# Designing a minibinder for a LysR family transcriptional regulator

The target is a LysR family transcriptional regulator from Pseudomonadota.

Target sequence: MRQGGDPYADPEPSSVPRSEAHLSIRIDLTTGRFGPGKAALLRAIGETGSISAAARTLGMSYARAWHLTEDMNAVFRERLVDTFAGGNRRGGASLTPTGEQVLEIYESIRAEAEQAVAKELAAIDSMRG

Starting binder: SREERERRMNTLKKVMGAAIRAIKAGRLKEFDVDVDMDALTPKDRRLVRKLKKAAKKGDVAGAKKVIRKLLKIMEKLDEEEEEEEEEEEQ

The two are predicted to dock like this:
Amino acid sequence: MRQGGDPYADPEPSSVPRSEAHLSIRIDLTTGRFGPGKAALLRAIGETGSISAAARTLGMSYARAWHLTEDMNAVFRERLVDTFAGGNRRGGASLTPTGEQVLEIYESIRAEAEQAVAKELAAIDSMRG
Amino acid sequence: SREERERRMNTLKKVMGAAIRAIKAGRLKEFDVDVDMDALTPKDRRLVRKLKKAAKKGDVAGAKKVIRKLLKIMEKLDEEEEEEEEEEEQ
Repeated sequence: MRQGGDPYADPEPSSVPRSEAHLSIRIDLTTGRFGPGKAALLRAIGETGSISAAARTLGMSYARAWHLTEDMNAVFRERLVDTFAGGNRRGGASLTPTGEQVLEIYESIRAEAEQAVAKELAAIDSMRG
Repeated sequence: SREERERRMNTLKKVMGAAIRAIKAGRLKEFDVDVDMDALTPKDRRLVRKLKKAAKKGDVAGAKKVIRKLLKIMEKLDEEEEEEEEEEEQ
């Protein structure tokens, strides 16, 4: 990152530690990026039913989660996340059918890529200091 | 008050959301938003005016700078709400 502290920038944090080597995949489209941070947020919104709860689950501020949601909704032709009034002060959120499909495709890409290069990942992991 | 904080938060989200969509679409000069300015503080209003001015010029970098400032205000509002909820639970 050129400046490190720009909240409008779209950093894709590897926020979940893993016990072994893994792939962190960012898909660059002409309209924007979709990587592990946005995928994790999309999944958390689907599981919790709100941006606020998703943010808490992921240890990020509500403002950042809201901003990432607006950003990912602008990357694709259709919205990935719908928001609605109801239930609480900040309302709820759910994945659209497109949001569910994008998440499923992203997770399949990552899983298949890791499987395809499992030997190479293990080899690199064995070289770490 | 909590009600005032909520109205302010929702207004800021409307402003920022419209600007973010306009930037992503490459249509920043078309950015225009009609919101209840009475829901905003004087500082918020200055930032919204700055955002509209940057948008009129097509100044994407300037508009992003203002959005960053508005996001920081949003973070502070969220922190204040969390503090009040914790006090009420005690």

All structures and effects here are computed rather than measured, with each outcome drawn from a comparison of predicted interfaces.

## Trial 1: K64R/E75D

What does K64R/E75D, in the binder's helix 3, do to the starting design? The pair is predicted to stabilize the complex, and both substitutions carry forward.

Neither residue at position 64 holds a steady contact. E75 only rested against target A63, whereas D75 also hydrogen-bonds to target S61 and the backbone of Y62 and A63. The shorter side chain plausibly places its carboxylate where backbone NH groups are free at the start of a target helix, although neither substitution is tested alone.

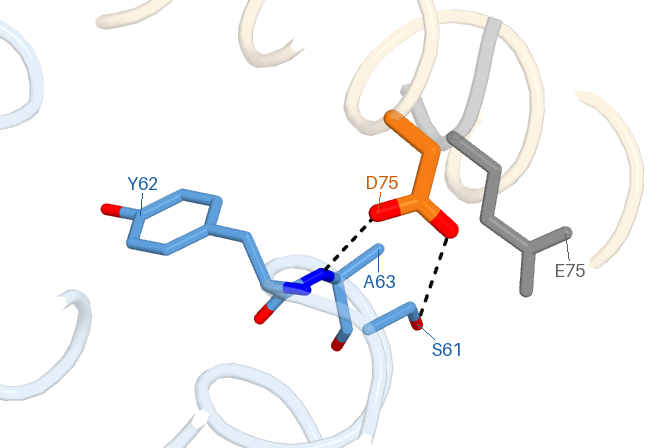
E75D beside target S61, Y62 and A63, with the old side chain gray, the new one orange and target residues blue. Here and below, any dashes link polar atoms that lie close in one sampled model; only those that persist from model to model count as bonds in the text.

## Trial 2: K13Y

How does K13Y, in helix 1, compare with the best design so far? It is predicted to bind far more weakly.

K13 hydrogen-bonds to target Y62 and lies against Y62 and W66. With tyrosine, the binder has no reliable placement. A slender, flexible lysine may fit beside these rings where another ring cannot.

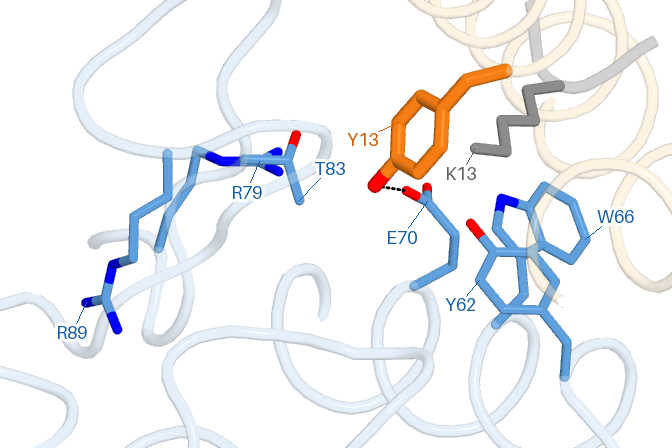
K13Y with target Y62, W66, E70, R79, T83 and R89.

## Trial 3: E6S/E82D

What follows from E6S in helix 1 together with E82D in helix 3? Predicted binding is essentially unchanged, and neither is kept.

E6 had no steady partner, while S6 hydrogen-bonds to the backbone of target N88. E82 only grazed target R56, R89 and R90, while D82 forms salt bridges with the latter two. Exposed bonds to loops may gain little over bonds to water.

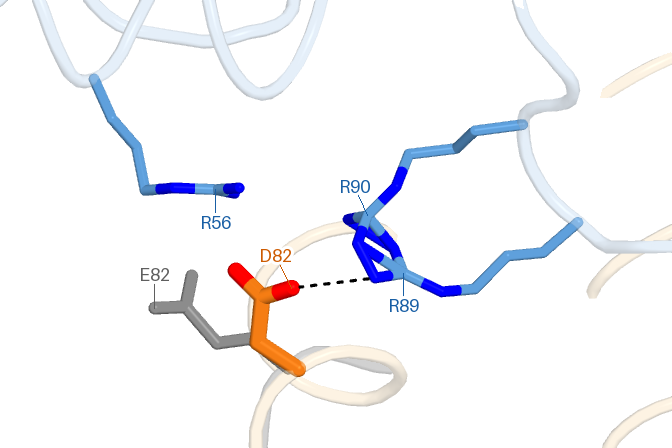
E82D with target R56, R89 and R90.

## Trial 4: E6G

What happens when E6G removes this helix 1 side chain? The predicted stability of the complex stays about the same, and E6 remains.

Neither glutamate nor glycine makes a lasting contact here, which suggests that the interface depends little on this side chain.

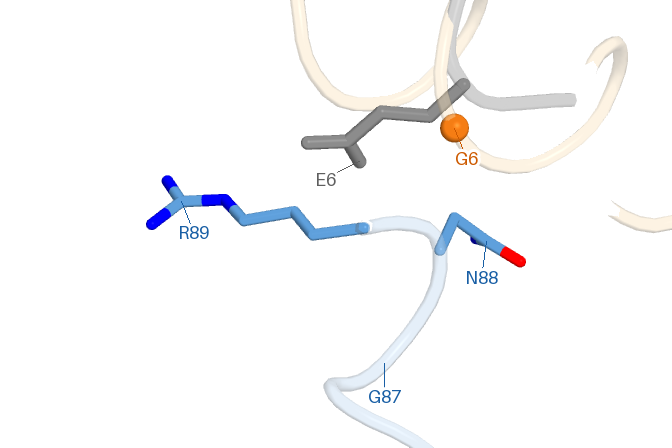
E6G near target G87, N88 and R89.

## Trial 5: K13H

Can histidine stand in for lysine in helix 1? K13H is predicted to destabilize the complex.

H13 retains the hydrogen bond to target Y62 and the contact with W66, but no longer lies against the Y62 ring. Binder M74 also loses touch with target A63, although binder D78 and E82 gain contacts. The hydrogen bond alone seems insufficient, and lysine's long, flexible chain probably matters too.

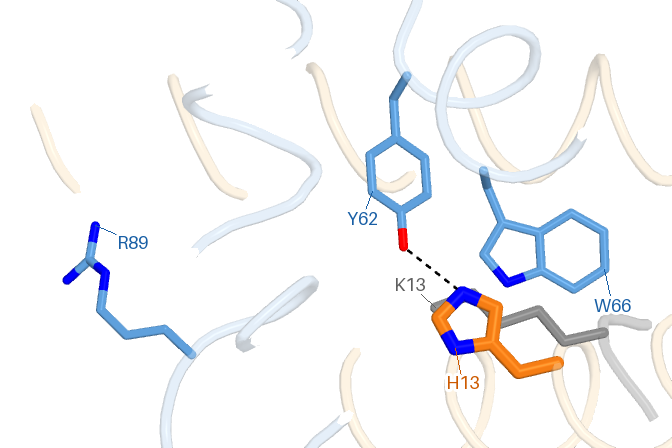
K13H with target Y62, W66 and R89.

## Trial 6: L71K/D75E

How does the binder fare with L71K/D75E in helix 3? The pair is predicted to destabilize the complex severely.

L71 sat against target A63, W66 and H67, and D75 bonded to the S61–A63 stretch. The variant cannot be placed with confidence. A charge on the largely nonpolar patch is a plausible problem, since the starting design accommodated E75, but the effects are not separated.

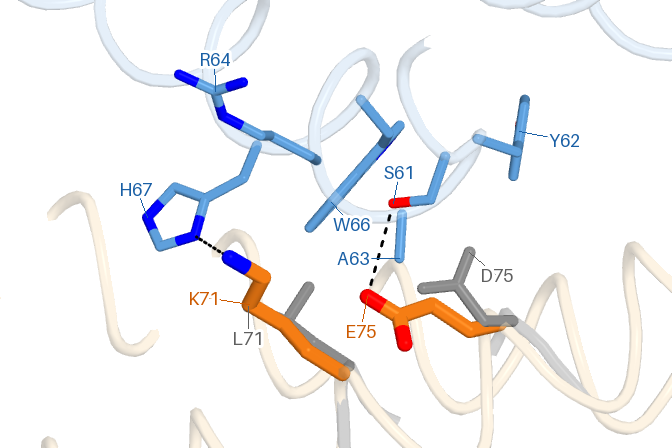
D75E and L71K with target S61, Y62, A63, R64, W66 and H67.

## Trial 7: E6A/E82H

What comes of pairing E6A in helix 1 with E82H in helix 3? The variant is predicted to bind about as tightly as the best design so far, which stays in place.

A6 brushes target G87 and R89, and H82 settles against R56, which E82 only skimmed. Binder D78 gains bonds to target S52 and R56, while binder K24 and L71 lose contact with target A74 and H67, respectively. Gains and losses may cancel.

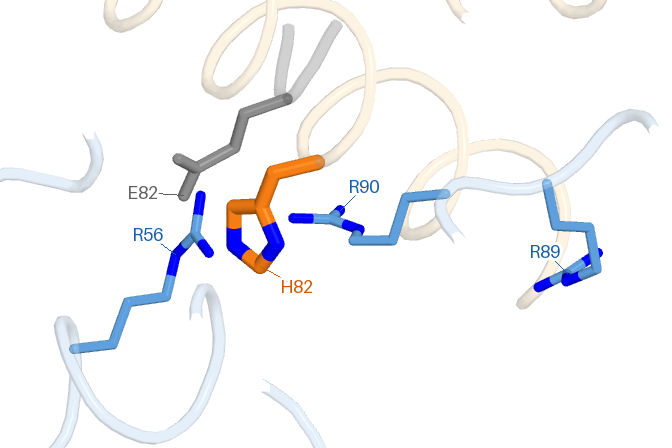
E82H with target R56, R89 and R90.

## Trial 8: D75G/L77F

What is the effect of D75G/L77F in helix 3? Much weaker binding is predicted.

No dependable arrangement of the complex emerges. Glycine removes the carboxylate that bonded to target S61, Y62 and A63, and it tends to loosen helices. L77 had no steady target contact, but a bulkier phenylalanine could disturb the binder's own fold. Either could be responsible.

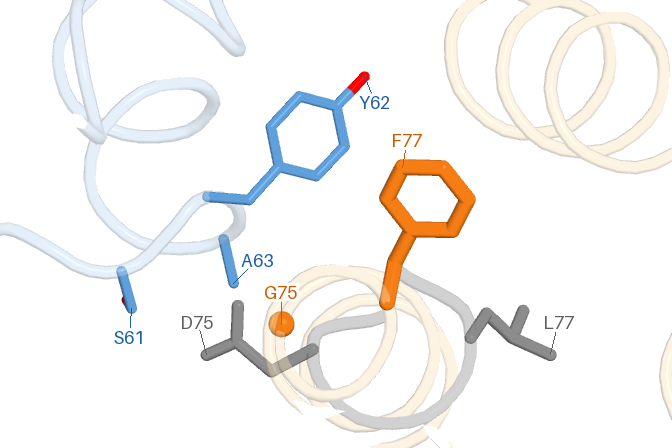
D75G and L77F with target S61, Y62 and A63.

## Trial 9: D75L

What if D75L alone makes this helix 3 site nonpolar? The binder is predicted to bind more weakly.

L75 touches target Y62 but cannot form aspartate's hydrogen bonds. The binder shifts: its K13 and M9 leave Y62, and helix 1 picks up contacts with target T83, F84 and A85. As leucine and aspartate are similar in shape, the polar group appears to be what holds the binder in position.

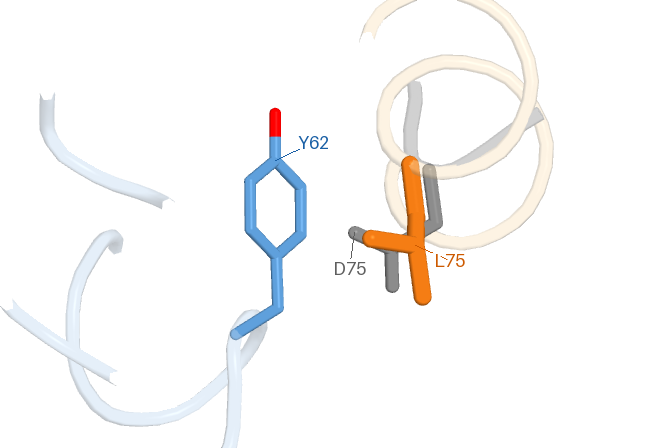
D75L beside target Y62, with the old binder laid onto the new pose.

## Trial 10: D75N/E85L

How do D75N and E85L, both in helix 3, affect the complex? Together they are predicted to destabilize it.

N75 keeps the backbone hydrogen bonds to target Y62 and A63 but loses the bond to S61. L85 leans on target R89, which E85 hardly reached, and the binder moves. A neutral amide may suit the start of the target helix less than a carboxylate, though E85L could contribute.

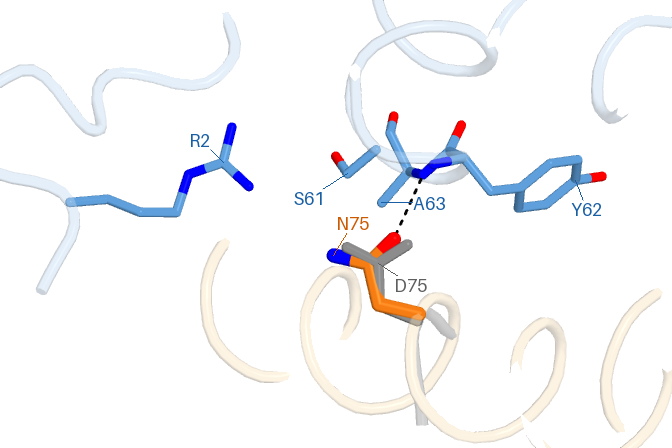
D75N with target R2, S61, Y62 and A63.

## Trial 11: K24E/E82K

What results from reversing charges with K24E in helix 1 and E82K in helix 3? The variant is predicted to bind far more weakly.

K24 formed a salt bridge with target D71 and touched A74, while E82 lay near target R56, R89 and R90. The variant's position is uncertain, but in the earlier arrangement E24 would face an acid and K82 a cluster of arginines. Repulsion at either site could explain the loss.

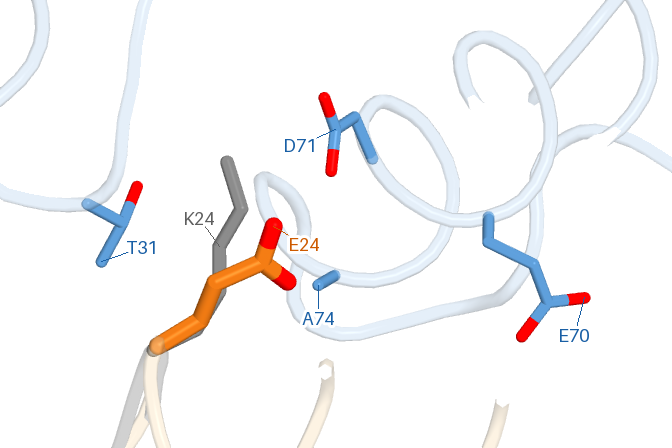
K24E with target T31, E70, D71 and A74, with the variant laid onto the earlier design's pose.

## Trial 12: M9F/L71I

What about exchanging nonpolar residues, with M9F in helix 1 and L71I in helix 3? A large destabilization of the complex is predicted.

M9 rested on target Y62, and L71 on A63, W66 and H67. The variant finds no convincing fit. Phenylalanine is more rigid than methionine, and isoleucine branches closer to the backbone than leucine, so shape may be at fault at either position.

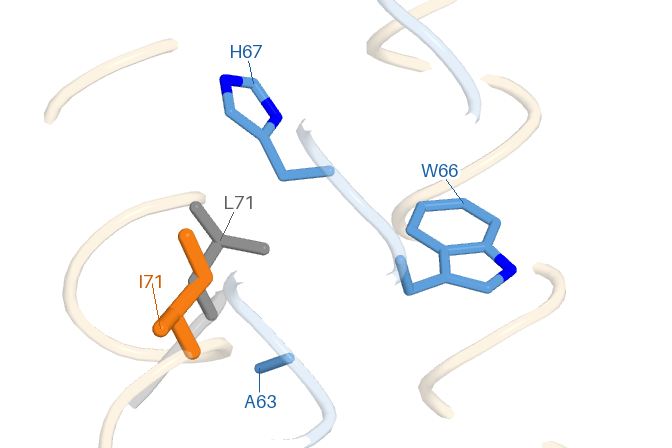
L71I with target A63, W66 and H67.

## Trial 13: K13Y/E82W

How does K13Y in helix 1 behave alongside E82W in helix 3? This variant is predicted to bind much more weakly.

Again the binder lacks a trustworthy placement. Replacing K13, the partner of target Y62 and W66, with tyrosine did this by itself in trial 2. Tryptophan near the target's arginines offers no rescue, and its own effect is unknown.

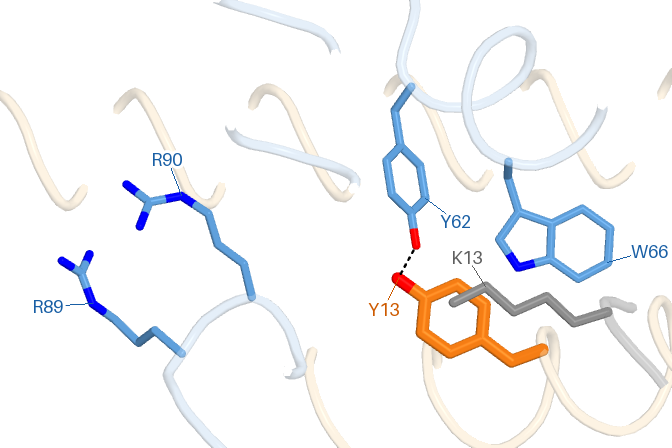
K13Y with target Y62, W66, R89 and R90.

## Trial 14: E6Q/D78H

What does E6Q in helix 1 do in combination with D78H in helix 3? The binder is predicted to bind more tightly, and this becomes the best design so far.

Q6, like E6, has no steady partner. H78 keeps D78's contact with target Y62 and trades a salt bridge with R89 for a hydrogen bond to S52. Binder M9 loses its contact with Y62. Histidine's polar ring may suit a site between a hydroxyl and an aromatic ring, but D78H is not tested alone.

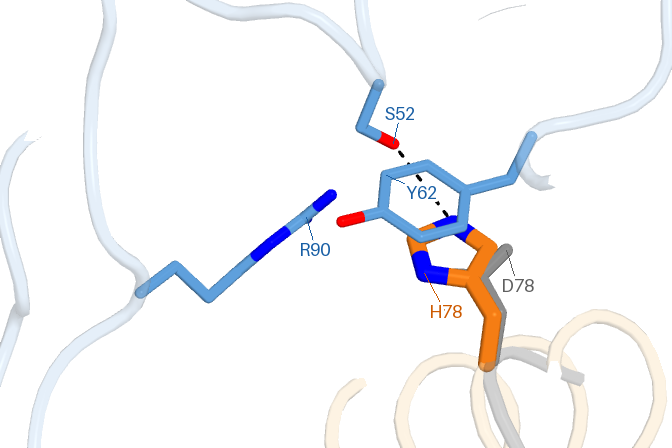
D78H with target S52, Y62 and R90, with the old binder laid onto the new pose.

## Trial 15: K24V

How does K24V, in helix 1, change this new design? It is predicted to stabilize the complex and is carried forward.

K24 formed a salt bridge with target D71 and touched A74, but also sat near the positive charge of target K38. V24 instead nestles against T31, A74 and V75, and binder I20 gains contact with target E70. Covering this small nonpolar patch, perhaps with some relief of repulsion, seems to outweigh the lost salt bridge.

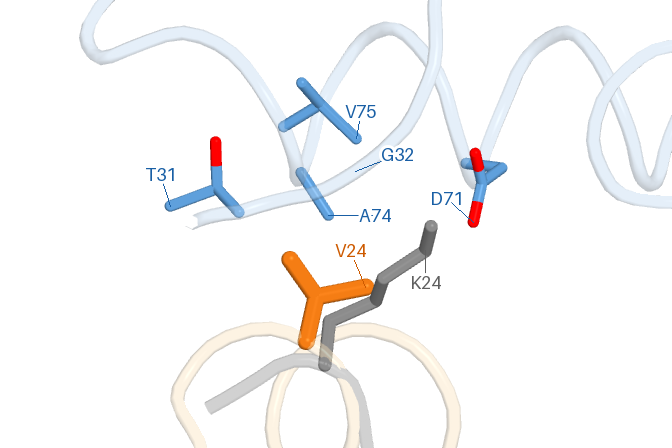
K24V with target T31, G32, D71, A74 and V75.

## Trial 16: R64F

What does R64F, in helix 3, do? It leaves predicted binding about level, so R64 stays.

R64 only brushed target H67, while F64 lies against H67 and the target's G5 and D6. The latter belong to an N-terminal stretch that is probably flexible, which may be why the added contact brings no clear gain.

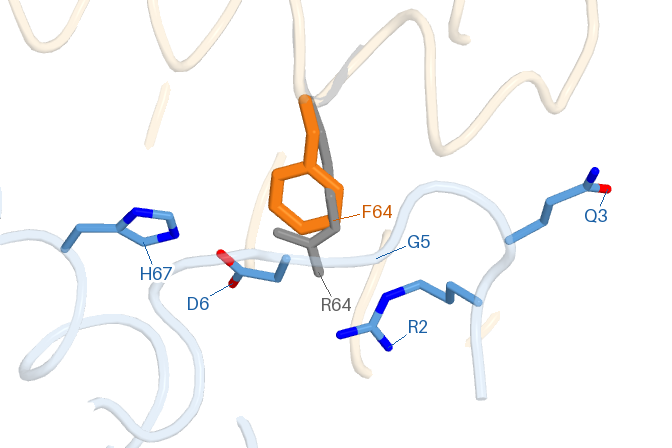
R64F with target R2, Q3, G5, D6 and H67.

## The final design and what the target wants

The best design overall comes from trial 15. It carries E6Q/K24V/K64R/E75D/D78H and is predicted to bind far more tightly than the starting binder, with a confidently modelled interface.

Final binder: SREERQRRMNTLKKVMGAAIRAIVAGRLKEFDVDVDMDALTPKDRRLVRKLKKAAKKGDVAGARKVIRKLLKIMDKLHEEEEEEEEEEEQ

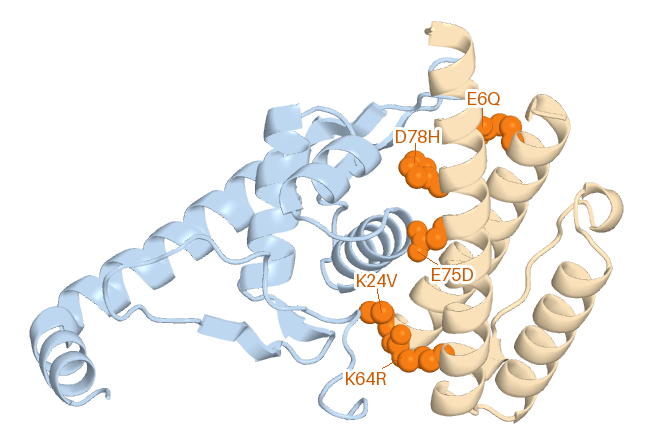
The final complex, with the target pale blue, the binder pale orange and side chains that differ from the start as orange spheres.

The predictions favor a nonpolar center over target Y62, A63, W66 and H67, supplied by binder M16, I20, L71 and M74. Around it they favor a flexible lysine at binder position 13 beside target Y62 and W66, and an aspartate at 75 to bond with S61 and the neighboring backbone. A small nonpolar residue at 24 suits target T31, A74 and V75. Histidine at 78, bonding to target S52, is favored as part of a pair of substitutions.

Salt bridges line the edges, from binder R21 to target E70 and from binder E82 and E88 to target R56 and R89. Binder positions 6, 64 and 82 tolerate some variety, and extra contacts there bring no clear predicted gain.

The predictions argue against tyrosine or histidine at binder position 13 and leucine at 75. Evidence from paired substitutions also suggests avoiding other replacements for D75, changes to L71, and charges at 24 or 82 that would repel target D71 or the arginine cluster.